# Fitting a helical minibinder to ribosomal protein bS6

This site on bacterial small ribosomal subunit protein bS6 asks a binder to cover aromatic and aliphatic side chains on a β-sheet while accommodating the charges and exposed backbone groups around them. Burying the nonpolar surface is favorable, but any polar group that loses its water needs a new partner.

Target sequence: MRKYETFFIIDPDLPDEVTAAVDEKIKSVVGANGGDVVSYVPWGKKKLAYPVKKRSRGLYVLMEYAGDSRLVAELERNMRLDERVLKFITVKLDDRYDPEKEAARMAANLPSFPEDEDTEEKGSAPLAREEEGIGEEAQTDEAEDKE

Starting binder: SRRARELRDEIRKAKEGMDQLRAFRRDYRREGSGLANRMARKASEILVLAERELAGLQRDLAAQ

The predicted pose of the binder on its target:
């Protein structure tokens, strides 16, 4: 198995239940295609460099996983067809899979599981909610490209 | 040619994803906490790999 990382952006305006469904679909595609999710880390809502699908913000997630190139192709196909996923980028990691190092890093990097009040929904990055007061410079013009 | 159009589309998508990741990194660097700095560093690692892949796509396009 090779290690990959996919950094993807989810529509930030979805209800929490729908966002959780996206999380589960992504992980399910990895598992159904013989892969293993090594980590799945939501990093909160941040401003986009430019609007995508008229969104000026996105919910960023970093997923590290192991699998083969067919898994990656199927995963990207699923994300491309899912309108809840705004953008994604996948890179292939060069180094060998080192489960000891990864397990230690994963334990330190668990999805911020705030121990005192986690009804802030998933995302667990409180900052995503608070920057909302500035988050719209959207000029709307999405240059609908031709595909 | 069709191959060239496919390569241009791949290059565009890669650049768009890299732009978003750079903006993400900038926002976390501005935040400045230890955790945010680790994520900014992780974004930089991903960008290095993505830039290498982009350069390969650009070479393939130039060979068309």
């Amino acid at each position: 198995m090779r290690k990959y990382e996919t950094f993807f952006i989810i529509d930030p305006d979805l209800p929490d239940e729908v966002t959780a469904a996206v999380d589960e679909k992504i992980k399910s595609v990895v598992g159904a295609n013989g892969g293993d999710v090594v980590s799945y880390v939501p990093w909160g809502k941040k401003k986009l460099a430019y609007p995508v699908k008229k969104r000026s913000r996105g919910l960023y997630v970093l997923m590290e996983y192991a699998g083969d190139s067919r898994l990656v192709a199927e995963l990207e196909r699923n994300m491309r067809l899912d309108e809840r996923v705004l953008k994604f980028i996948t890179v292939k990691l060069d180094d060998r899979y080192d489960p000891e190092k990864e397990a230690a890093r994963m334990a330190a990097n668990l999805p911020s599981f705030p121990e005192d009040e986690d009804t802030e929904e998933k995302g667990s990055a409180p900052l995503a909610r608070e920057e909302e007061g500035i988050g719209e410079e959207a000029q709307t013009d999405e240059a609908e490209d031709k595909e | 040619s069709r191959r060239a159009r496919e390569l241009r589309d791949e290059i565009r998508k890669a650049k768009e994803g890299m732009d978003q990741l750079r903006a993400f990194r900038r926002d976390y660097r501005r935040e400045g906490s230890g955790l945010a700095n680790r994520m900014a560093r992780k974004a930089s690692e991903i960008l290095v790999l993505a830039e290498r892949e982009l350069a390969g796509l650009q070479r393939d396009l130039a060979a068309q």

The 64-residue binder meets the site with two helices. The first sets Gln20 against a target loop and Leu21, Phe24 and Tyr28 against the sheet, while the second contributes Met39, Lys42, Ile46 and Leu49. All structures and changes in binding described here are computed by a model, with no laboratory measurement. Each step makes one mutation in the current lead and is compared with it.

## Step 1: Q20L

Q20L ranks lower than the starting design. The binder's Gln20 rests against target Ile9, Leu48 and Ala49 and hydrogen-bonds to the backbone of Ala49 and Tyr50. Leucine cannot make those bonds, which may be why the model cannot place the variant reliably.

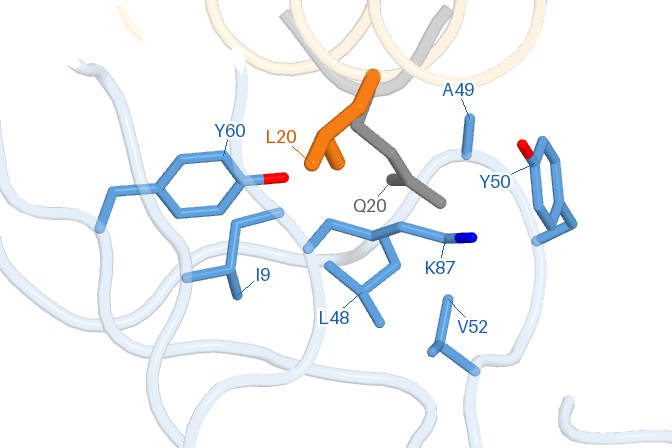
Q20L overlaid on the earlier pose near target Leu48, Ala49 and Tyr50, with the old side chain gray, the new one orange and target residues blue. Each close-up shows one of several predicted models, with close polar atoms joined by dashes; the description keeps to bonds found in a majority of the models.

## Step 2: R12M

R12M is predicted to be neutral and is not kept. Neither arginine nor methionine holds a steady contact with the target from this first-helix position.

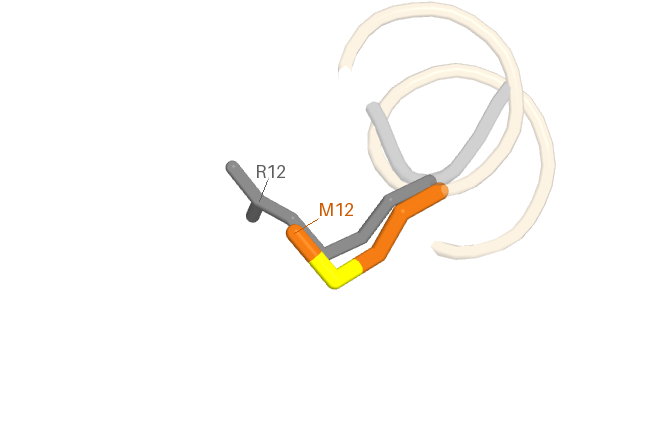
R12M with the old binder overlaid on the new pose and no target residue near enough to draw.

## Step 3: Q20R

With Q20R, computed binding goes down, and the binder's placement becomes uncertain. Arginine can donate hydrogen bonds, but it is longer than glutamine and lacks the amide oxygen, so it probably matches the target's loop backbone poorly.

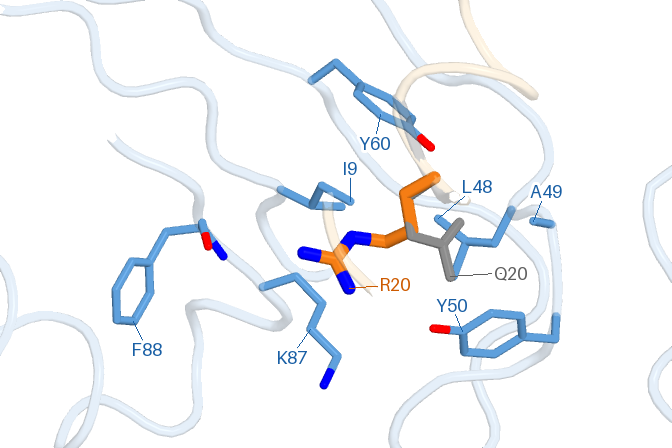
Q20R overlaid on the earlier pose near target Ala49, Tyr50 and Lys87.

## Step 4: L21F

L21F is a predicted loss. The binder's Leu21 lies against target Phe7, and the variant has no dependable pose. Since phenylalanine is also hydrophobic, size or shape is the likelier problem.

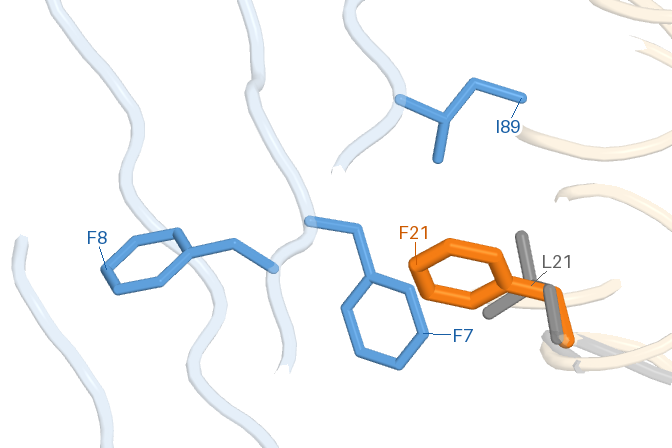
L21F overlaid on the earlier pose near target Phe7, Phe8 and Ile89.

## Step 5: M39R

M39R ranks higher and becomes the current lead. Like methionine, the arginine leans on target Trp43, and a cation can pair favorably with an indole ring. The binder also shifts: its Glu16 now presses against target Lys87, its Tyr28 meets target Tyr60, and its Phe24 trades target Trp43 for Ile9. The benefit may be spread over these adjustments.

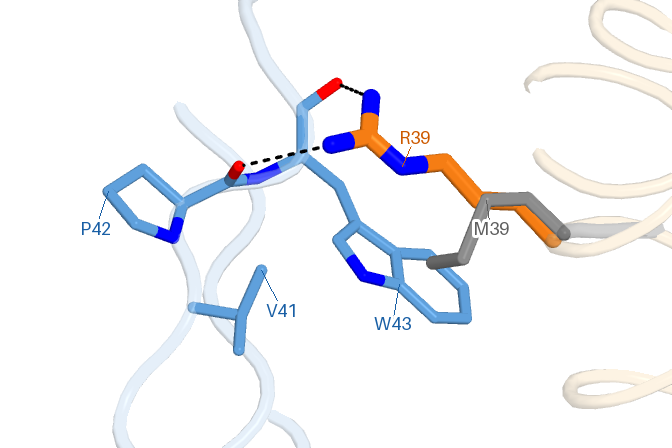
M39R near target Val41, Pro42 and Trp43, with the old binder overlaid on the new pose.

## Step 6: F24N

F24N is predicted to be strongly deleterious. In the current lead, Phe24 covers target Phe7, Ile9, Lys46, Leu48 and Tyr60. A short, polar asparagine presumably covers this largely nonpolar patch badly, and no convincing complex emerges.

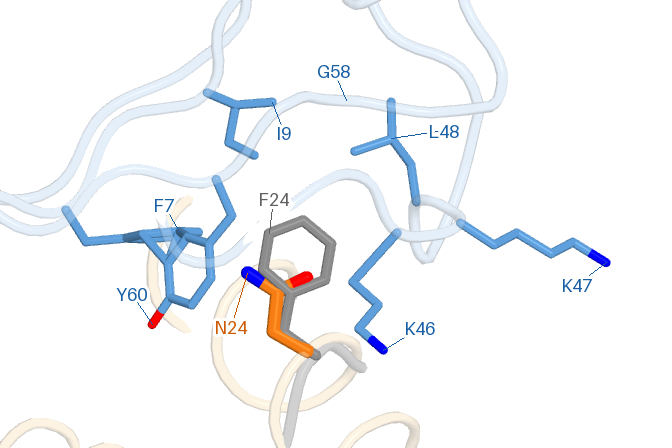
F24N overlaid on the earlier pose near target Phe7, Ile9, Lys46 and Tyr60.

## Step 7: I46F

Computed binding goes up with I46F, which is carried forward. The binder's isoleucine reaches target Leu62 and Val91; phenylalanine keeps these and adds Glu5, Phe7 and Ile89, apparently filling spare room over the sheet. As the pose adjusts, binder Met18 meets target Ile89, while the packing gained by binder Glu16 and Tyr28 in step 5 is lost.

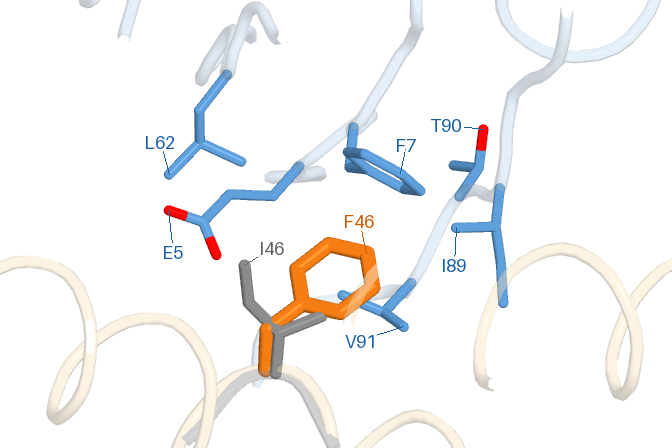
I46F near target Phe7, Leu62, Ile89 and Val91, with the old binder overlaid on the new pose.

## Step 8: F46Y

F46Y ranks far lower. The binder's Phe46 sits among mostly hydrophobic target side chains, where an added hydroxyl could be crowded or buried without a partner. The variant's pose is too uncertain to tell which.

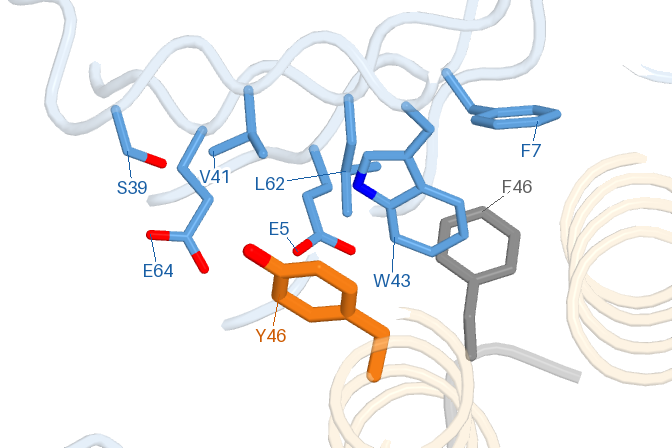
F46Y with target Glu5, Phe7, Trp43 and Leu62.

## Step 9: A40M

A40M brings a large predicted loss. Neither residue at this second-helix position steadily touches the target, so direct contacts do not explain it. The pose moves, however: binder Leu21 leaves target Tyr60, binder Tyr28 loses its packing against target Trp43, and binder Phe24 swaps target Ile9 for Trp43. Perhaps the extra bulk disturbs how the helices sit together.

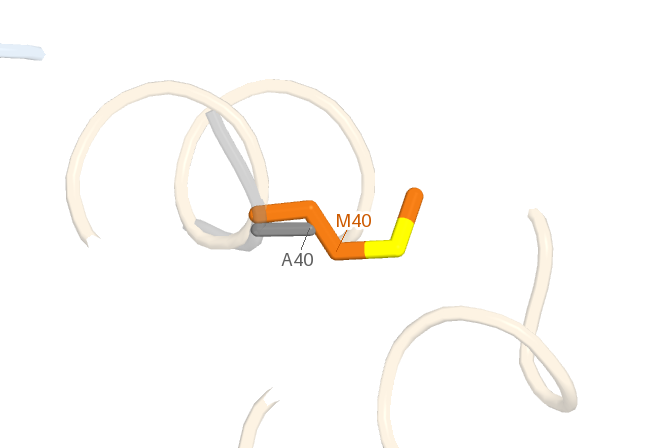
A40M with the old binder overlaid on the new pose and no target residue within drawing range.

## Step 10: Q20I

By the model, Q20I is far less likely to bind. The binder's Gln20 still hydrogen-bonds to the backbone of target Ala49 and Tyr50, whereas the variant finds no well-defined position. Isoleucine, like leucine, has no polar group to offer that loop.

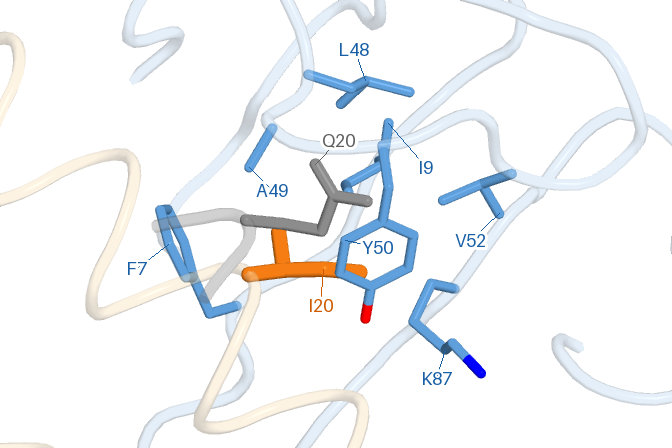
Q20I with target Ile9, Leu48, Ala49 and Tyr50.

## Step 11: K42Y

Computed binding drops sharply with K42Y. The binder's Lys42 forms a salt bridge with target Glu5 and lies against Trp43, Leu62 and Phe113. Tyrosine removes the charge and replaces a flexible chain with a ring; either could explain why the model cannot settle on a complex.

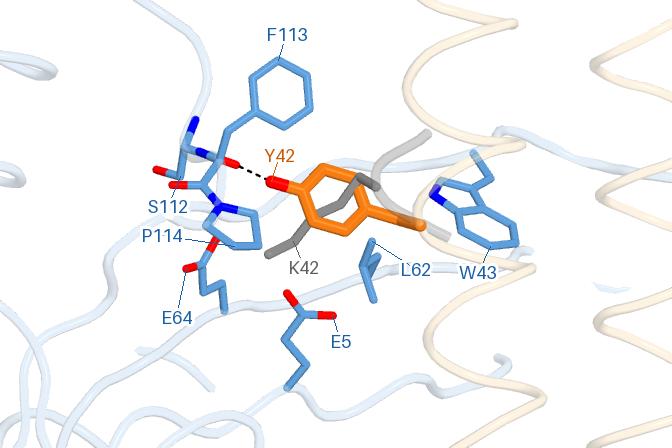
K42Y with target Glu5, Trp43, Leu62 and Phe113.

## Step 12: G17M

G17M is a predicted gain and joins the current lead. Glycine at this first-helix position only grazes target Phe7, Lys87 and Ile89. Methionine nestles against them and also reaches Phe8, Ile9 and Phe88, suggesting that it fills a gap. In the shifted pose, binder Phe24 exchanges target Ile9 for Trp43, and binder Arg52 gains a hydrogen bond to the backbone of target Lys92.

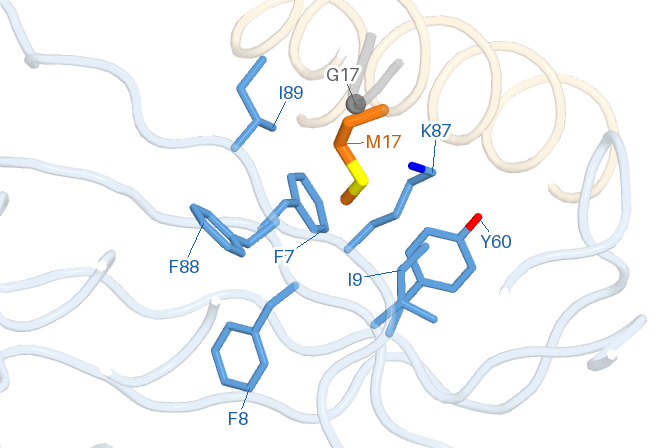
G17M with target Phe7, Phe8, Ile9, Lys87, Phe88 and Ile89.

## Step 13: L21K

L21K ranks far below the current lead. The binder's Leu21 contacts target Phe7 and Tyr60, so lysine would probably bury a charge with no counterpart. The model gives no trustworthy placement for it.

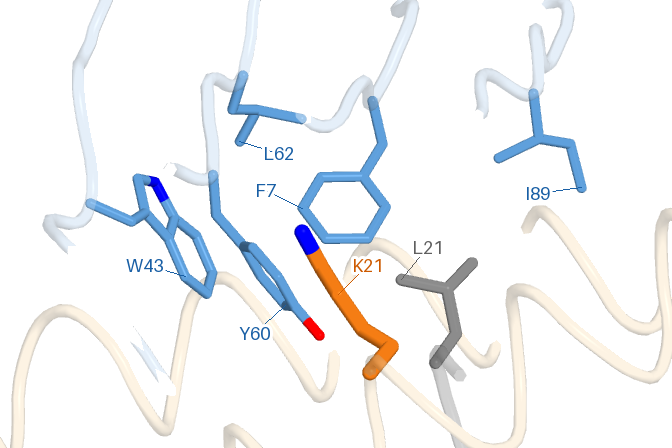
L21K with target Phe7, Trp43 and Tyr60.

## Step 14: L21Y

For L21Y, the predicted loss is large and the pose doubtful. Taken with phenylalanine and lysine, it suggests that the space beside target Phe7 and Tyr60 suits a compact, nonpolar side chain.

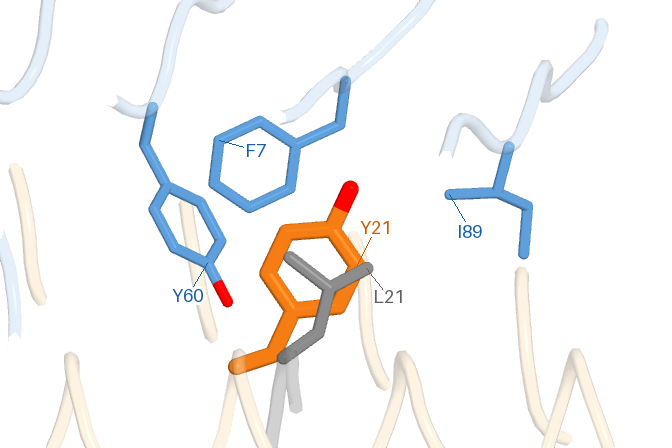
L21Y with target Phe7, Tyr60 and Ile89.

## Step 15: F24W

F24W is predicted to be deleterious. Tryptophan retains phenylalanine's contacts with target Trp43, Lys46 and Tyr60 and adds Phe7, so lost contacts are not the explanation. The pose shifts, and the larger ring may seat the binder less comfortably.

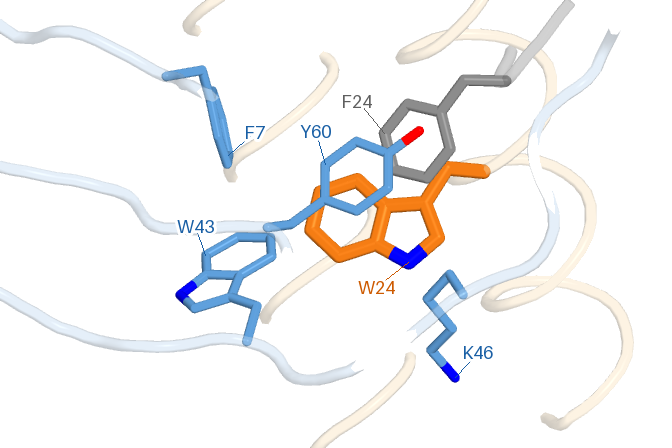
F24W with target Phe7, Trp43, Lys46 and Tyr60.

## Step 16: F24L

F24L is predicted to be beneficial and is kept. Leucine touches the same target residues, Trp43, Lys46 and Tyr60, while the pose shifts and binder Glu31 loses its salt bridge to target Lys46. The contacts alone do not account for the gain. Given the asparagine and tryptophan results, a medium-sized hydrophobe seems to fit best, at least with binder Met17 present.

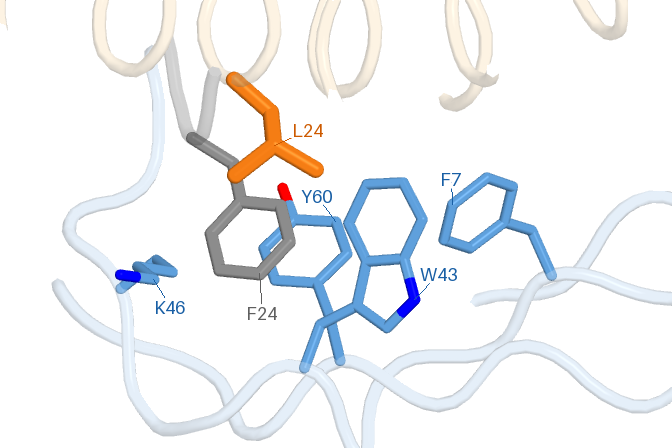
F24L with target Phe7, Trp43, Lys46 and Tyr60.

## Step 17: L35R

L35R leaves computed binding about the same, and the current lead stands. Leucine at this second-helix position has no steady target partner. Arginine merely brushes target Asp116, Asp118 and Glu132, apparently too lightly for the opposite charges to matter.

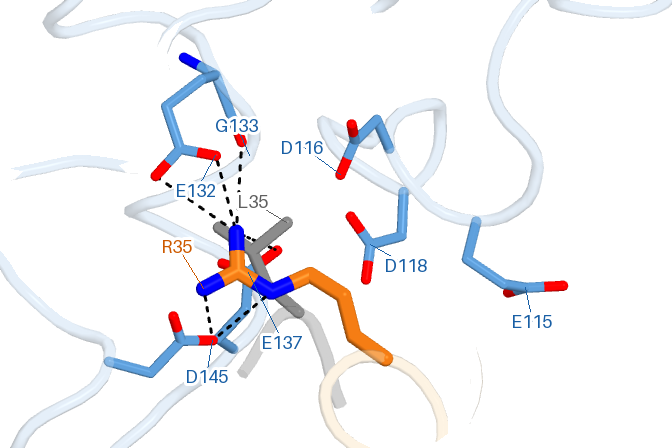
L35R with target Asp116, Asp118 and Glu132.

## Step 18: Q20W

Q20W ranks far lower. Tryptophan keeps contact with target Leu48 and Ala49 and spreads onto Ile9, Tyr50, Val52 and Lys87, but gives up glutamine's hydrogen bonds to the loop. The bonds from binder Glu16 to target Tyr50 and from binder Arg52 to target Lys92 also disappear. Broader packing seems a poor substitute for them.

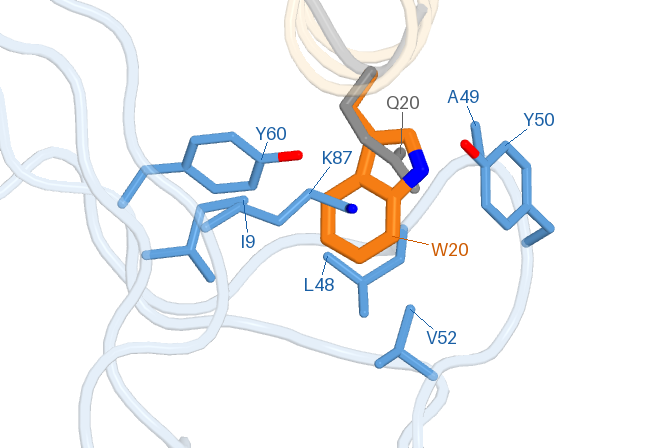
Q20W with target Ile9, Leu48, Ala49, Tyr50, Val52 and Lys87.

## The combined design: G17M/F24L/M39R/I46F

The best design of the series carries G17M/F24L/M39R/I46F. It ranks far higher than the start, and its interface is predicted with confidence.

Final binder: SRRARELRDEIRKAKEMMDQLRALRRDYRREGSGLANRRARKASEFLVLAERELAGLQRDLAAQ

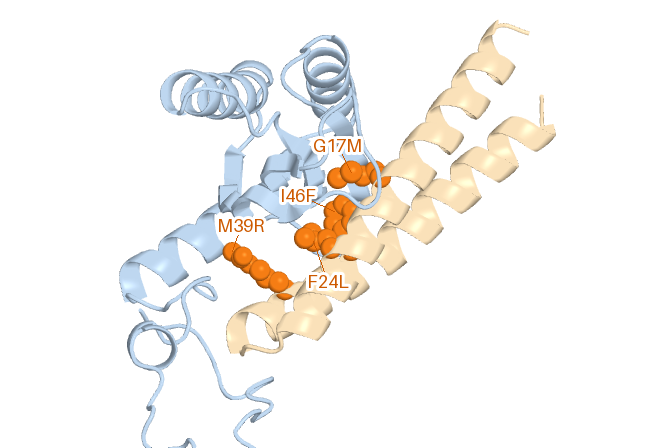
The whole final complex, with the target pale blue, the binder pale orange and the side chains changed by G17M/F24L/M39R/I46F as orange spheres.

## What this target wants from a binder

The predictions favor a hydrophobic center sized position by position. Binder Met17 and Phe46 supply bulk around target Phe7 and Ile89, while leucines at binder positions 21 and 24 suit the aromatic surface of target Phe7, Trp43 and Tyr60.

Around that center, they favor well-matched polar groups. Binder Gln20, bonded to the backbone of target Ala49 and Tyr50, outranks every replacement tried. Binder Lys42 pairs with target Glu5, and in the final model binder Tyr28 and Arg39 both lie against target Trp43 and hydrogen-bond to its backbone. Salt bridges from binder Glu10, Glu16 and Arg52 to target Arg80, Lys87 and Asp94, respectively, complete the rim, though no step tests them directly.

On the binder, the predictions argue against trading the amide at 20 for more packing, placing a ring or lysine at 21, putting asparagine or tryptophan at 24, or using tyrosine at 42 or 46. Position 40 fares better as alanine than as methionine despite making no steady target contact, and the peripheral mutations at 12 and 35 bring no predicted benefit.